Shaping a minibinder for an Acinetobacter BLUF protein

How can one small protein satisfy exposed backbone groups, greasy side chains and positive charges all at once? That is the problem posed by this site on a BLUF domain-containing protein from Acinetobacter, where a strand lies beside a helix and a polar loop. Every structure and every effect on binding described here is computed by a predictive model, and none is measured.

Target sequence: MFQLCYASQSTSTAENLLQDLRNILIEARNANTQHQVSGVLCYAEGYFFQCLQGDEQAVQEIFAGIVGDPRHQNIQIFTENHVAQQRFQDWAMKYVMRNSEIKAYFQQLGHAQFLPHQLNATQVDGLLQVLYEALNHSVVDEVA

Starting binder sequence: MHRFIVFESSLLEILQFMDYFLKKHGLEDINLTLDFRRNGYVVVEIDTDIEEIIDFLERLDREAQ

Co-folded model of the target and the binder:
């Protein structure tokens, strides 16, 4: 299982932001479905963080399209590595919005804002754990 | 925690509602997740007791039936 995590900065104007987000999410779900890739996206305060998991060639093809997307810039890759198990479930796309636990995580690191570009590799692993827990918070009953 | 199933076509309306509502009420702490299913539905999970948000999402869920 291949994993790629990156941060980027939105280029959307205030007027177009929500429409761009809507289009990004639907396009990502479609591309991830076609390539059997799972994705988790977090957006806050003008910045994106995303983790992709799947077959290495498939993830790299998805990411090539992401690099060329004009709706963001300043792409910083944190990790490109194989992982023993899929940390996220086999979802096409998940989106986490205005999550208090993500905000608390950055505050614990000494950041008042969502600043994914300032994370090191260990801190990215911590963020992934926070995202995992946010996405699986109520899975106790297995009734997804 | 509340779970709703909505049409993907409702996504922009959800984003606009949440953006408006959070700004209007100065809220920063809403745990919202969206699961974009392969079949064109979106599963919305939200941890809130705010009736206006719940009523809005219940309407969209009902429309998706």
């Amino acid at each position: 299982m291949f994993q790629l995590c990156y941060a980027s900065q939105s280029t959307s104007t205030a007027e177009n932001l929500l429409q761009d987000l809507r289009n990004i999410l639907i396009e990502a779900r479609n591309a991830n479905t076609q390539h059997q890739v799972s994705g988790v996206l977090c957006y806050a305060e003008g910045y994106f963080f995303q983790c992709l998991q799947g077959d290495e060639q498939a993830v790299q093809e998805i990411f090539a399209g992401i690099v060329g997307d004009p709706r963001h810039q300043n792409i910083q890759i944190f990790t490109e590595n194989h992982v023993a198990q899929q940390r996220f479930q086999d979802w096409a796309m998940k989106y986490v919005m205005r999550n208090s636990e993500i905000k608390a995580y950055f505050q614990q690191l000494g950041h008042a804002q969502f600043l994914p570009h300032q994370l090191n590799a260990t801190q990215v692993d911590g963020l992934l754990q926070v995202l995992y827990e946010a996405l699986n918070h109520s899975v106790v009953d297995e009734v997804a | 925690m509340h779970r709703f199933i909505v049409f993907e076509s409702s996504l922009l309306e959800i984003l606009q509602f949440m953006d408006y509502f959070l700004k209007k009420h100065g809220l920063e702490d809403i745990n919202l997740t969206l699961d974009f299913r392969r079949n064109g539905y979106v599963v919305v999970e939200i941890d809130t007791d705010i009736e206006e948000i719940i009523d809005f999402l219940e309407r969209l869920d009902r429309e998706a039936q």

The binder has 65 residues. Its first helix lies against the target helix bearing Leu18 and Arg29, while its second strand pairs with the target backbone from Met93 to Met97. Each design is made from, and compared with, the working design, meaning the best so far. Initially, that is the starting binder.

The swap p.Asp35Glu is expected to leave affinity about the same and is not kept. On the binder's second strand, either acid forms a salt bridge with target Lys94. The longer glutamate also reaches target Trp91, without evident benefit.

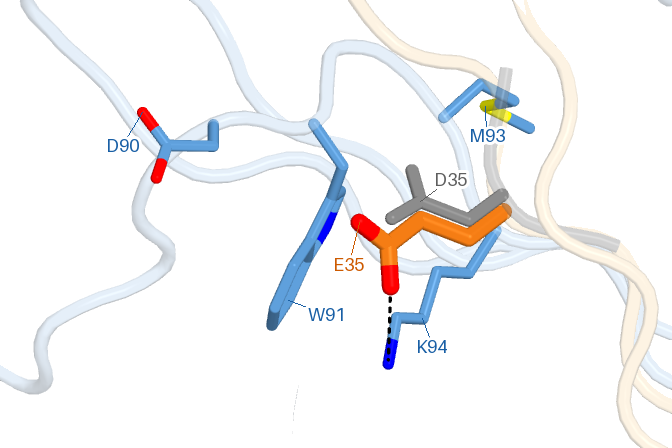
The swap p.Asp35Glu near target Trp91 and Lys94, with the old side chain in gray, the new in orange and target residues in blue. Dashes in these pictures mark polar contacts in a single prediction; some don't hold up in repeat predictions, and the text doesn't count them.

In the binder helix, p.Leu11Trp is expected to reduce affinity greatly. Leucine sits against target Arg22, Leu25 and Ile26. Tryptophan keeps these neighbours and adds Leu21, but binder Leu15, Gln16 and Met18 lose contacts, suggesting that the bulky ring disturbs how the helix sits. Leucine stays.

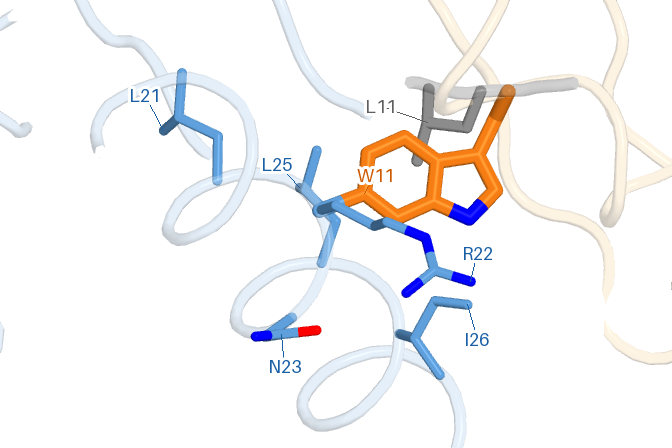
The swap p.Leu11Trp among target Leu21, Arg22, Leu25 and Ile26.

Reduced affinity is also predicted for p.Glu8His, which is dropped. Either residue at this helix position touches target Ile26, but only glutamate makes a salt bridge with target Arg29. Histidine, being mostly uncharged, is probably a poor substitute for that attraction.

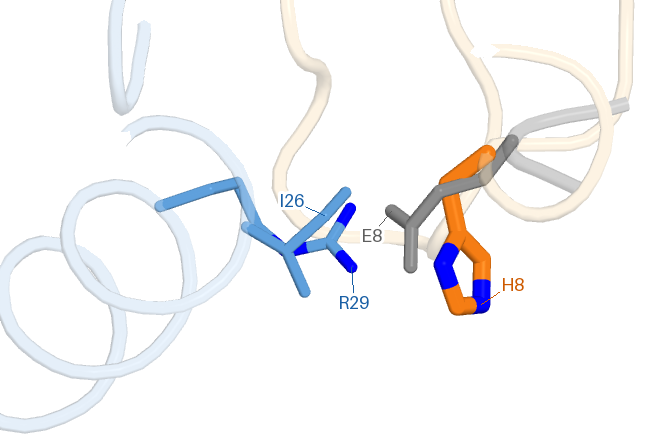
The swap p.Glu8His beside target Ile26 and Arg29.

Combining p.Leu15Trp with p.Phe36Glu sharply reduces expected affinity, and neither is kept. In the working design, Leu15 on the helix touches target Arg22, while Phe36 on the strand rests against target Leu25, Arg29 and Met93. The variant cannot be placed reliably. Added bulk or a charge among nonpolar groups could each be responsible.

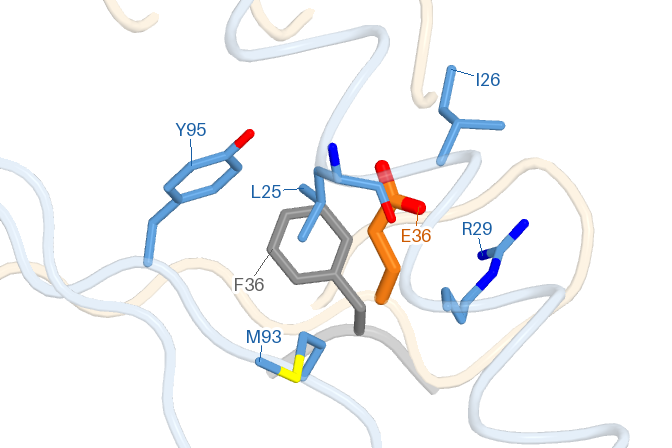
The swap p.Phe36Glu with target Leu25, Arg29 and Met93.

With p.Gln16Phe and p.Asp29Tyr, predicted affinity hardly moves, so the working design stands. Binder position 16, on the helix, still touches target Leu18, and the loop tyrosine reaches target Lys103 as well as Ser100. Contacts elsewhere come and go, and the added aromatic surface brings no net advantage.

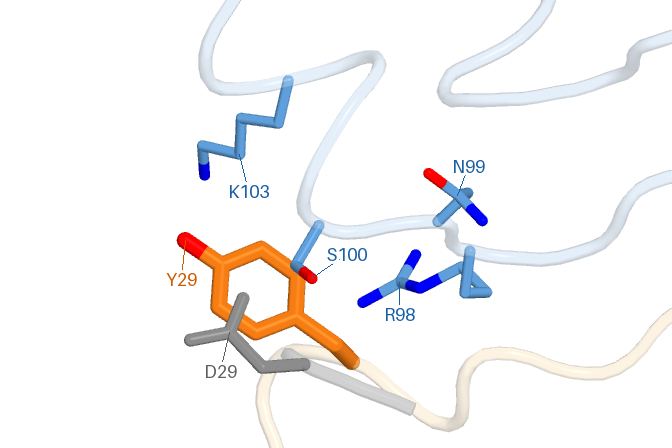
The swap p.Asp29Tyr near target Ser100 and Lys103.

The design carrying p.Ile30Val and p.Leu34Asp is expected to have greatly reduced affinity and is set aside. Binder Ile30 only grazes the target loop, whereas Leu34 lies against target Tyr95 and pairs with its backbone. No dependable arrangement emerges for the variant. Putting a charge at that hydrophobic contact seems the likelier cause, though the swaps are not separated.

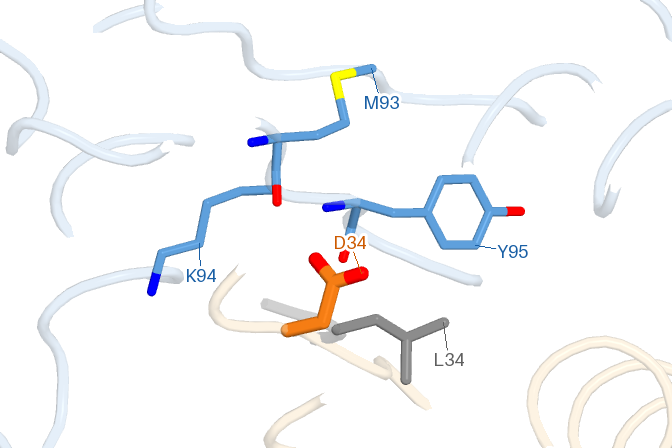
The swap p.Leu34Asp, overlaid on the earlier design's pose, with target Met93, Lys94 and Tyr95.

For p.Leu15Tyr with p.Asn31Tyr, the prediction is again a large reduction in affinity, and both are discarded. Binder Leu15 touches target Arg22, and the loop residue Asn31 hydrogen-bonds to target Asn99 and Ser100. A large ring may fit poorly at either position, but the variant's placement is too uncertain to tell.

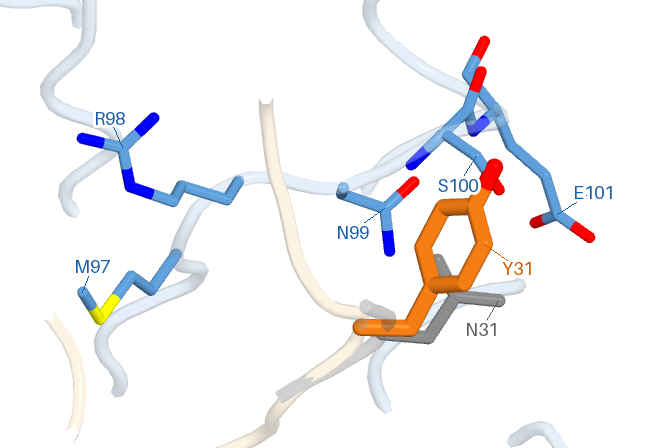
The swap p.Asn31Tyr, overlaid on the earlier design's pose, near target Asn99 and Ser100.

On the pairing strand, p.Leu32Ala is expected to enhance affinity, and this becomes the working design. Like leucine, alanine touches target Met97 and hydrogen-bonds to it through the backbone. Binder Leu12 now reaches target Gln19, and binder Leu15 reaches target Leu21, although the salt bridge to target Lys94 is lost. The smaller side chain may let the partners settle together more comfortably.

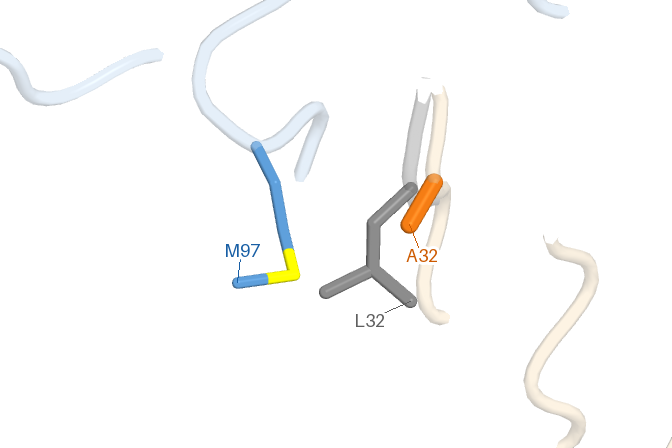
The swap p.Leu32Ala against target Met97.

Together, p.Gln16Val and p.Leu34Gly are expected to reduce affinity severely and are not carried forward. Beforehand, binder Gln16 touches target Leu18, and binder Leu34 touches target Tyr95 and Met97. The variant has no trustworthy modelled position. Glycine removes a packing side chain and tends to loosen strands, a plausible cause, although valine's poor fit to helices could contribute.

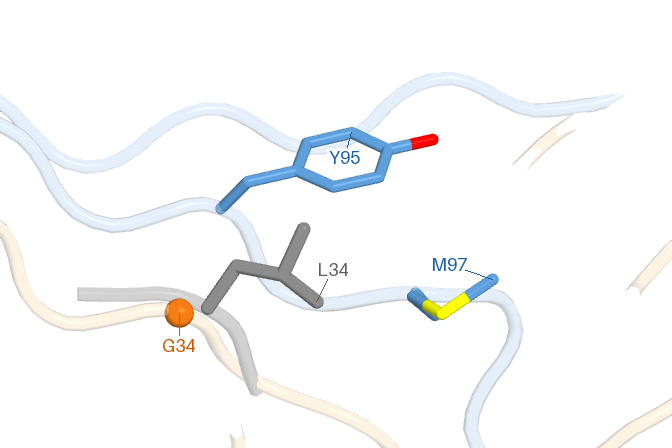
The swap p.Leu34Gly, overlaid on the earlier design's pose, with target Tyr95 and Met97.

The swap p.Ala32Trp reduces predicted affinity, so alanine stays. Tryptophan still touches target Met97, but its backbone hydrogen bond shifts to Arg98. Binder Leu11 and Met18 lose contacts, and binder Glu28 loses its salt bridge with target Lys103. Since alanine outranks both leucine and tryptophan, space here is probably tight.

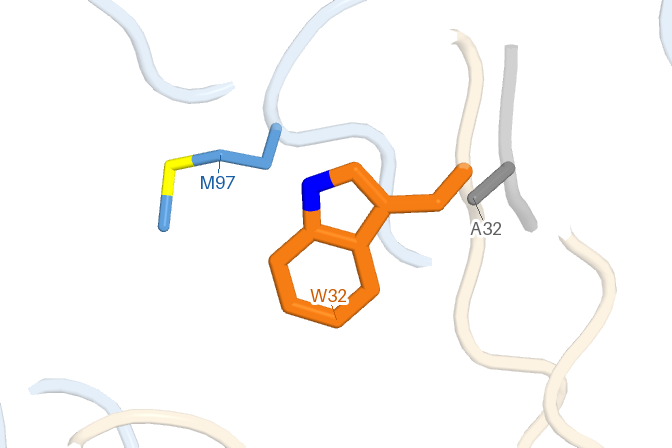
The swap p.Ala32Trp against target Met97.

In the binder loop, p.Ile30Glu brings a steep reduction in expected affinity and is rejected. In the current working design, Ile30 lies against target Met97 and pairs with the backbone of Arg98. Glutamate presumably suits the nonpolar methionine poorly, though the variant gives no reliable complex to inspect.

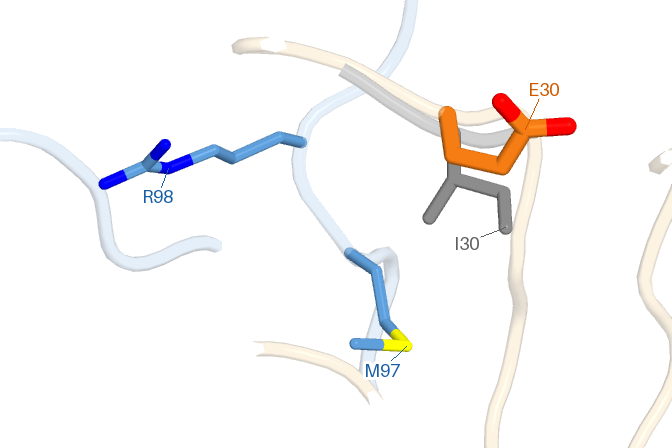
The swap p.Ile30Glu, overlaid on the earlier design's pose, beside target Met97 and Arg98.

Shortening a helix side chain with p.Leu12Ala is expected to reduce affinity greatly, and leucine is retained. It spans target Leu18, Gln19 and Arg22, whereas alanine reaches only Arg22. The same trimming that helps at binder position 32 seems here to remove useful packing.

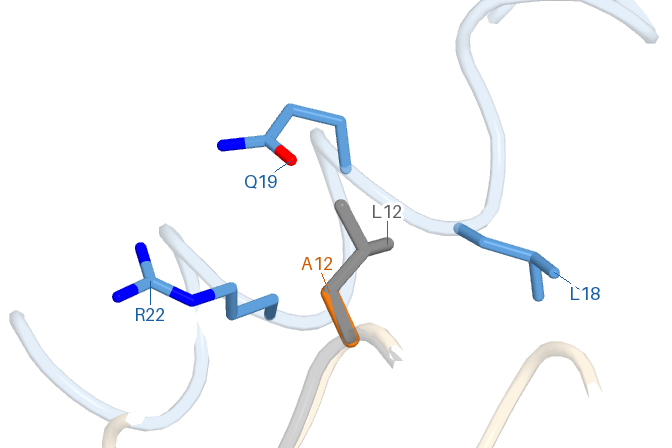
The swap p.Leu12Ala facing target Leu18, Gln19 and Arg22.

Pairing p.Asp35Glu with p.Phe36Leu is expected to enhance affinity, and both join Ala32 in the working design. Glutamate touches target Trp91 as well as Lys94. Leucine trades packing against target Met93 for Ile26, while keeping Leu25, Arg29 and the backbone bond to Met93. Glutamate alone makes little difference in the starting binder, but the background has changed, so the gain belongs to the pair.

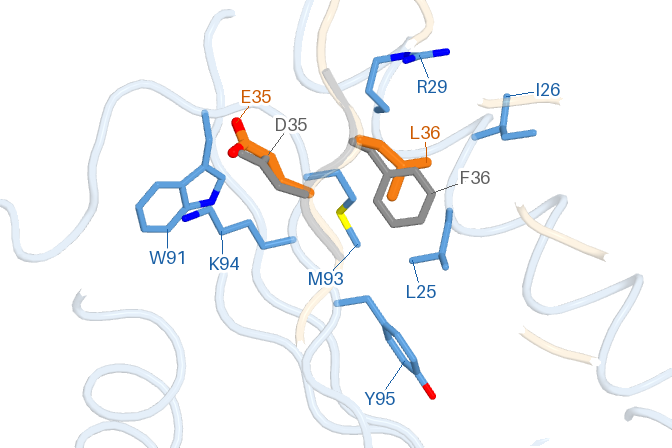
The swaps p.Phe36Leu and p.Asp35Glu with target Leu25, Ile26, Arg29, Trp91, Met93 and Lys94.

Applying p.Leu36Phe and p.Tyr41Arg greatly reduces predicted affinity, and neither is adopted. Phenylalanine regains target Met93 at the expense of Ile26, while the binder loop loses a contact with target Asn99 and its backbone bond to target Arg98. Binder position 41, on the third strand, has no consistent target contact with either residue. The contacts do not readily explain so large a loss.

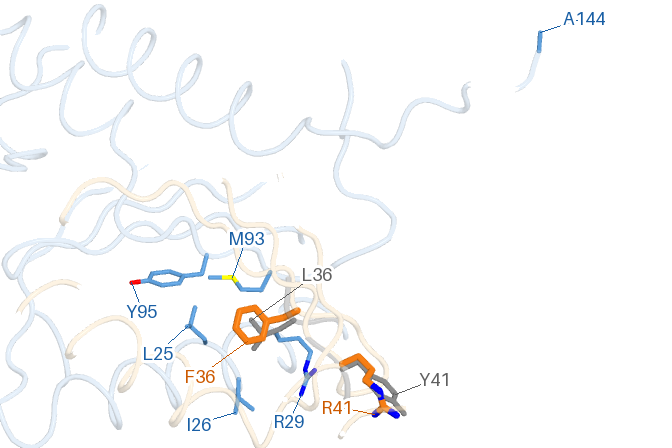
The swaps p.Leu36Phe and p.Tyr41Arg with target Leu25, Ile26, Arg29 and Met93.

For p.Asp29Val, expected affinity is essentially unchanged, and aspartate stays. It touches target Arg98, Asn99 and Ser100 and hydrogen-bonds to the Ser100 backbone, while valine merely touches Ser100. New backbone bonds from binder Asn31 to target Met97 and Arg98 may compensate.

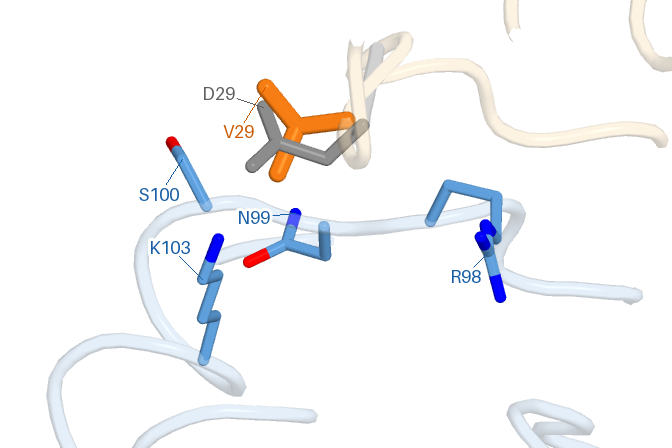
The swap p.Asp29Val near target Arg98, Asn99 and Ser100.

The combination of p.Glu35Asn and p.Leu36Phe leaves predicted affinity about level, so the working design is unchanged. Asparagine keeps target Trp91 but loses Lys94, and phenylalanine again trades target Ile26 for Met93 and adds a backbone bond to Ala92. Phenylalanine can therefore be accommodated, which suggests that Arg41 contributes to the earlier loss.

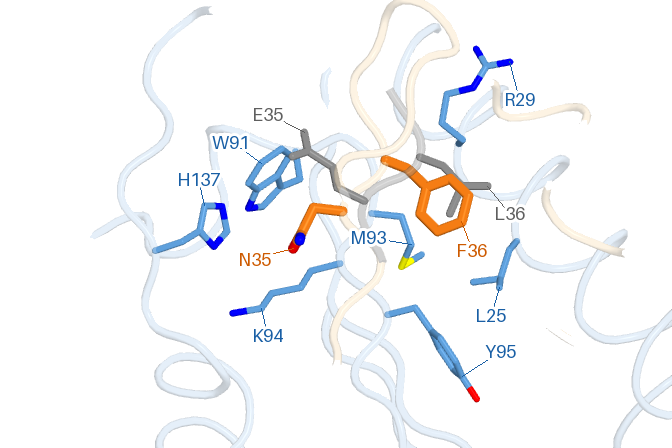
The swaps p.Leu36Phe and p.Glu35Asn with target Leu25, Arg29, Trp91, Met93 and Lys94.

The best design overall carries p.Leu32Ala, p.Asp35Glu and p.Phe36Leu. Together they are expected to enhance affinity greatly over the starting binder, and the interface is modelled with confidence.

Final binder sequence: MHRFIVFESSLLEILQFMDYFLKKHGLEDINATLELRRNGYVVVEIDTDIEEIIDFLERLDREAQ

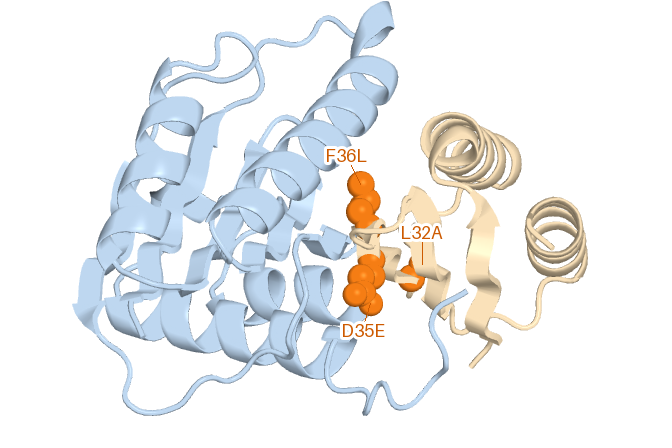
The whole final complex, with the target in pale blue, the binder in pale orange and side chains that differ from the start as orange spheres.

For this target, the predictions favor a binder strand that pairs with the backbone of target Met93, Tyr95 and Met97. That strand does best with a small side chain at 32, leucine at 34 against target Tyr95, and a hydrophobic residue at 36 against target Leu25, though the evidence for 34 and 36 comes from paired swaps. On the binder helix, they favor leucines at 11 and 12 and an acid at 8 facing target Arg29. In the binder loop, nonpolar Ile30 suits target Met97. Binder positions 29 and 35 are more forgiving.

The predictions disfavor bulk at binder positions 11 and 32, trimming at 12, loss of the acid at 8 and a new acid at 30. With less certainty about the individual swaps, they also argue against acids at 34 or 36, glycine at 34, large rings at 15 or 31, and arginine at 41.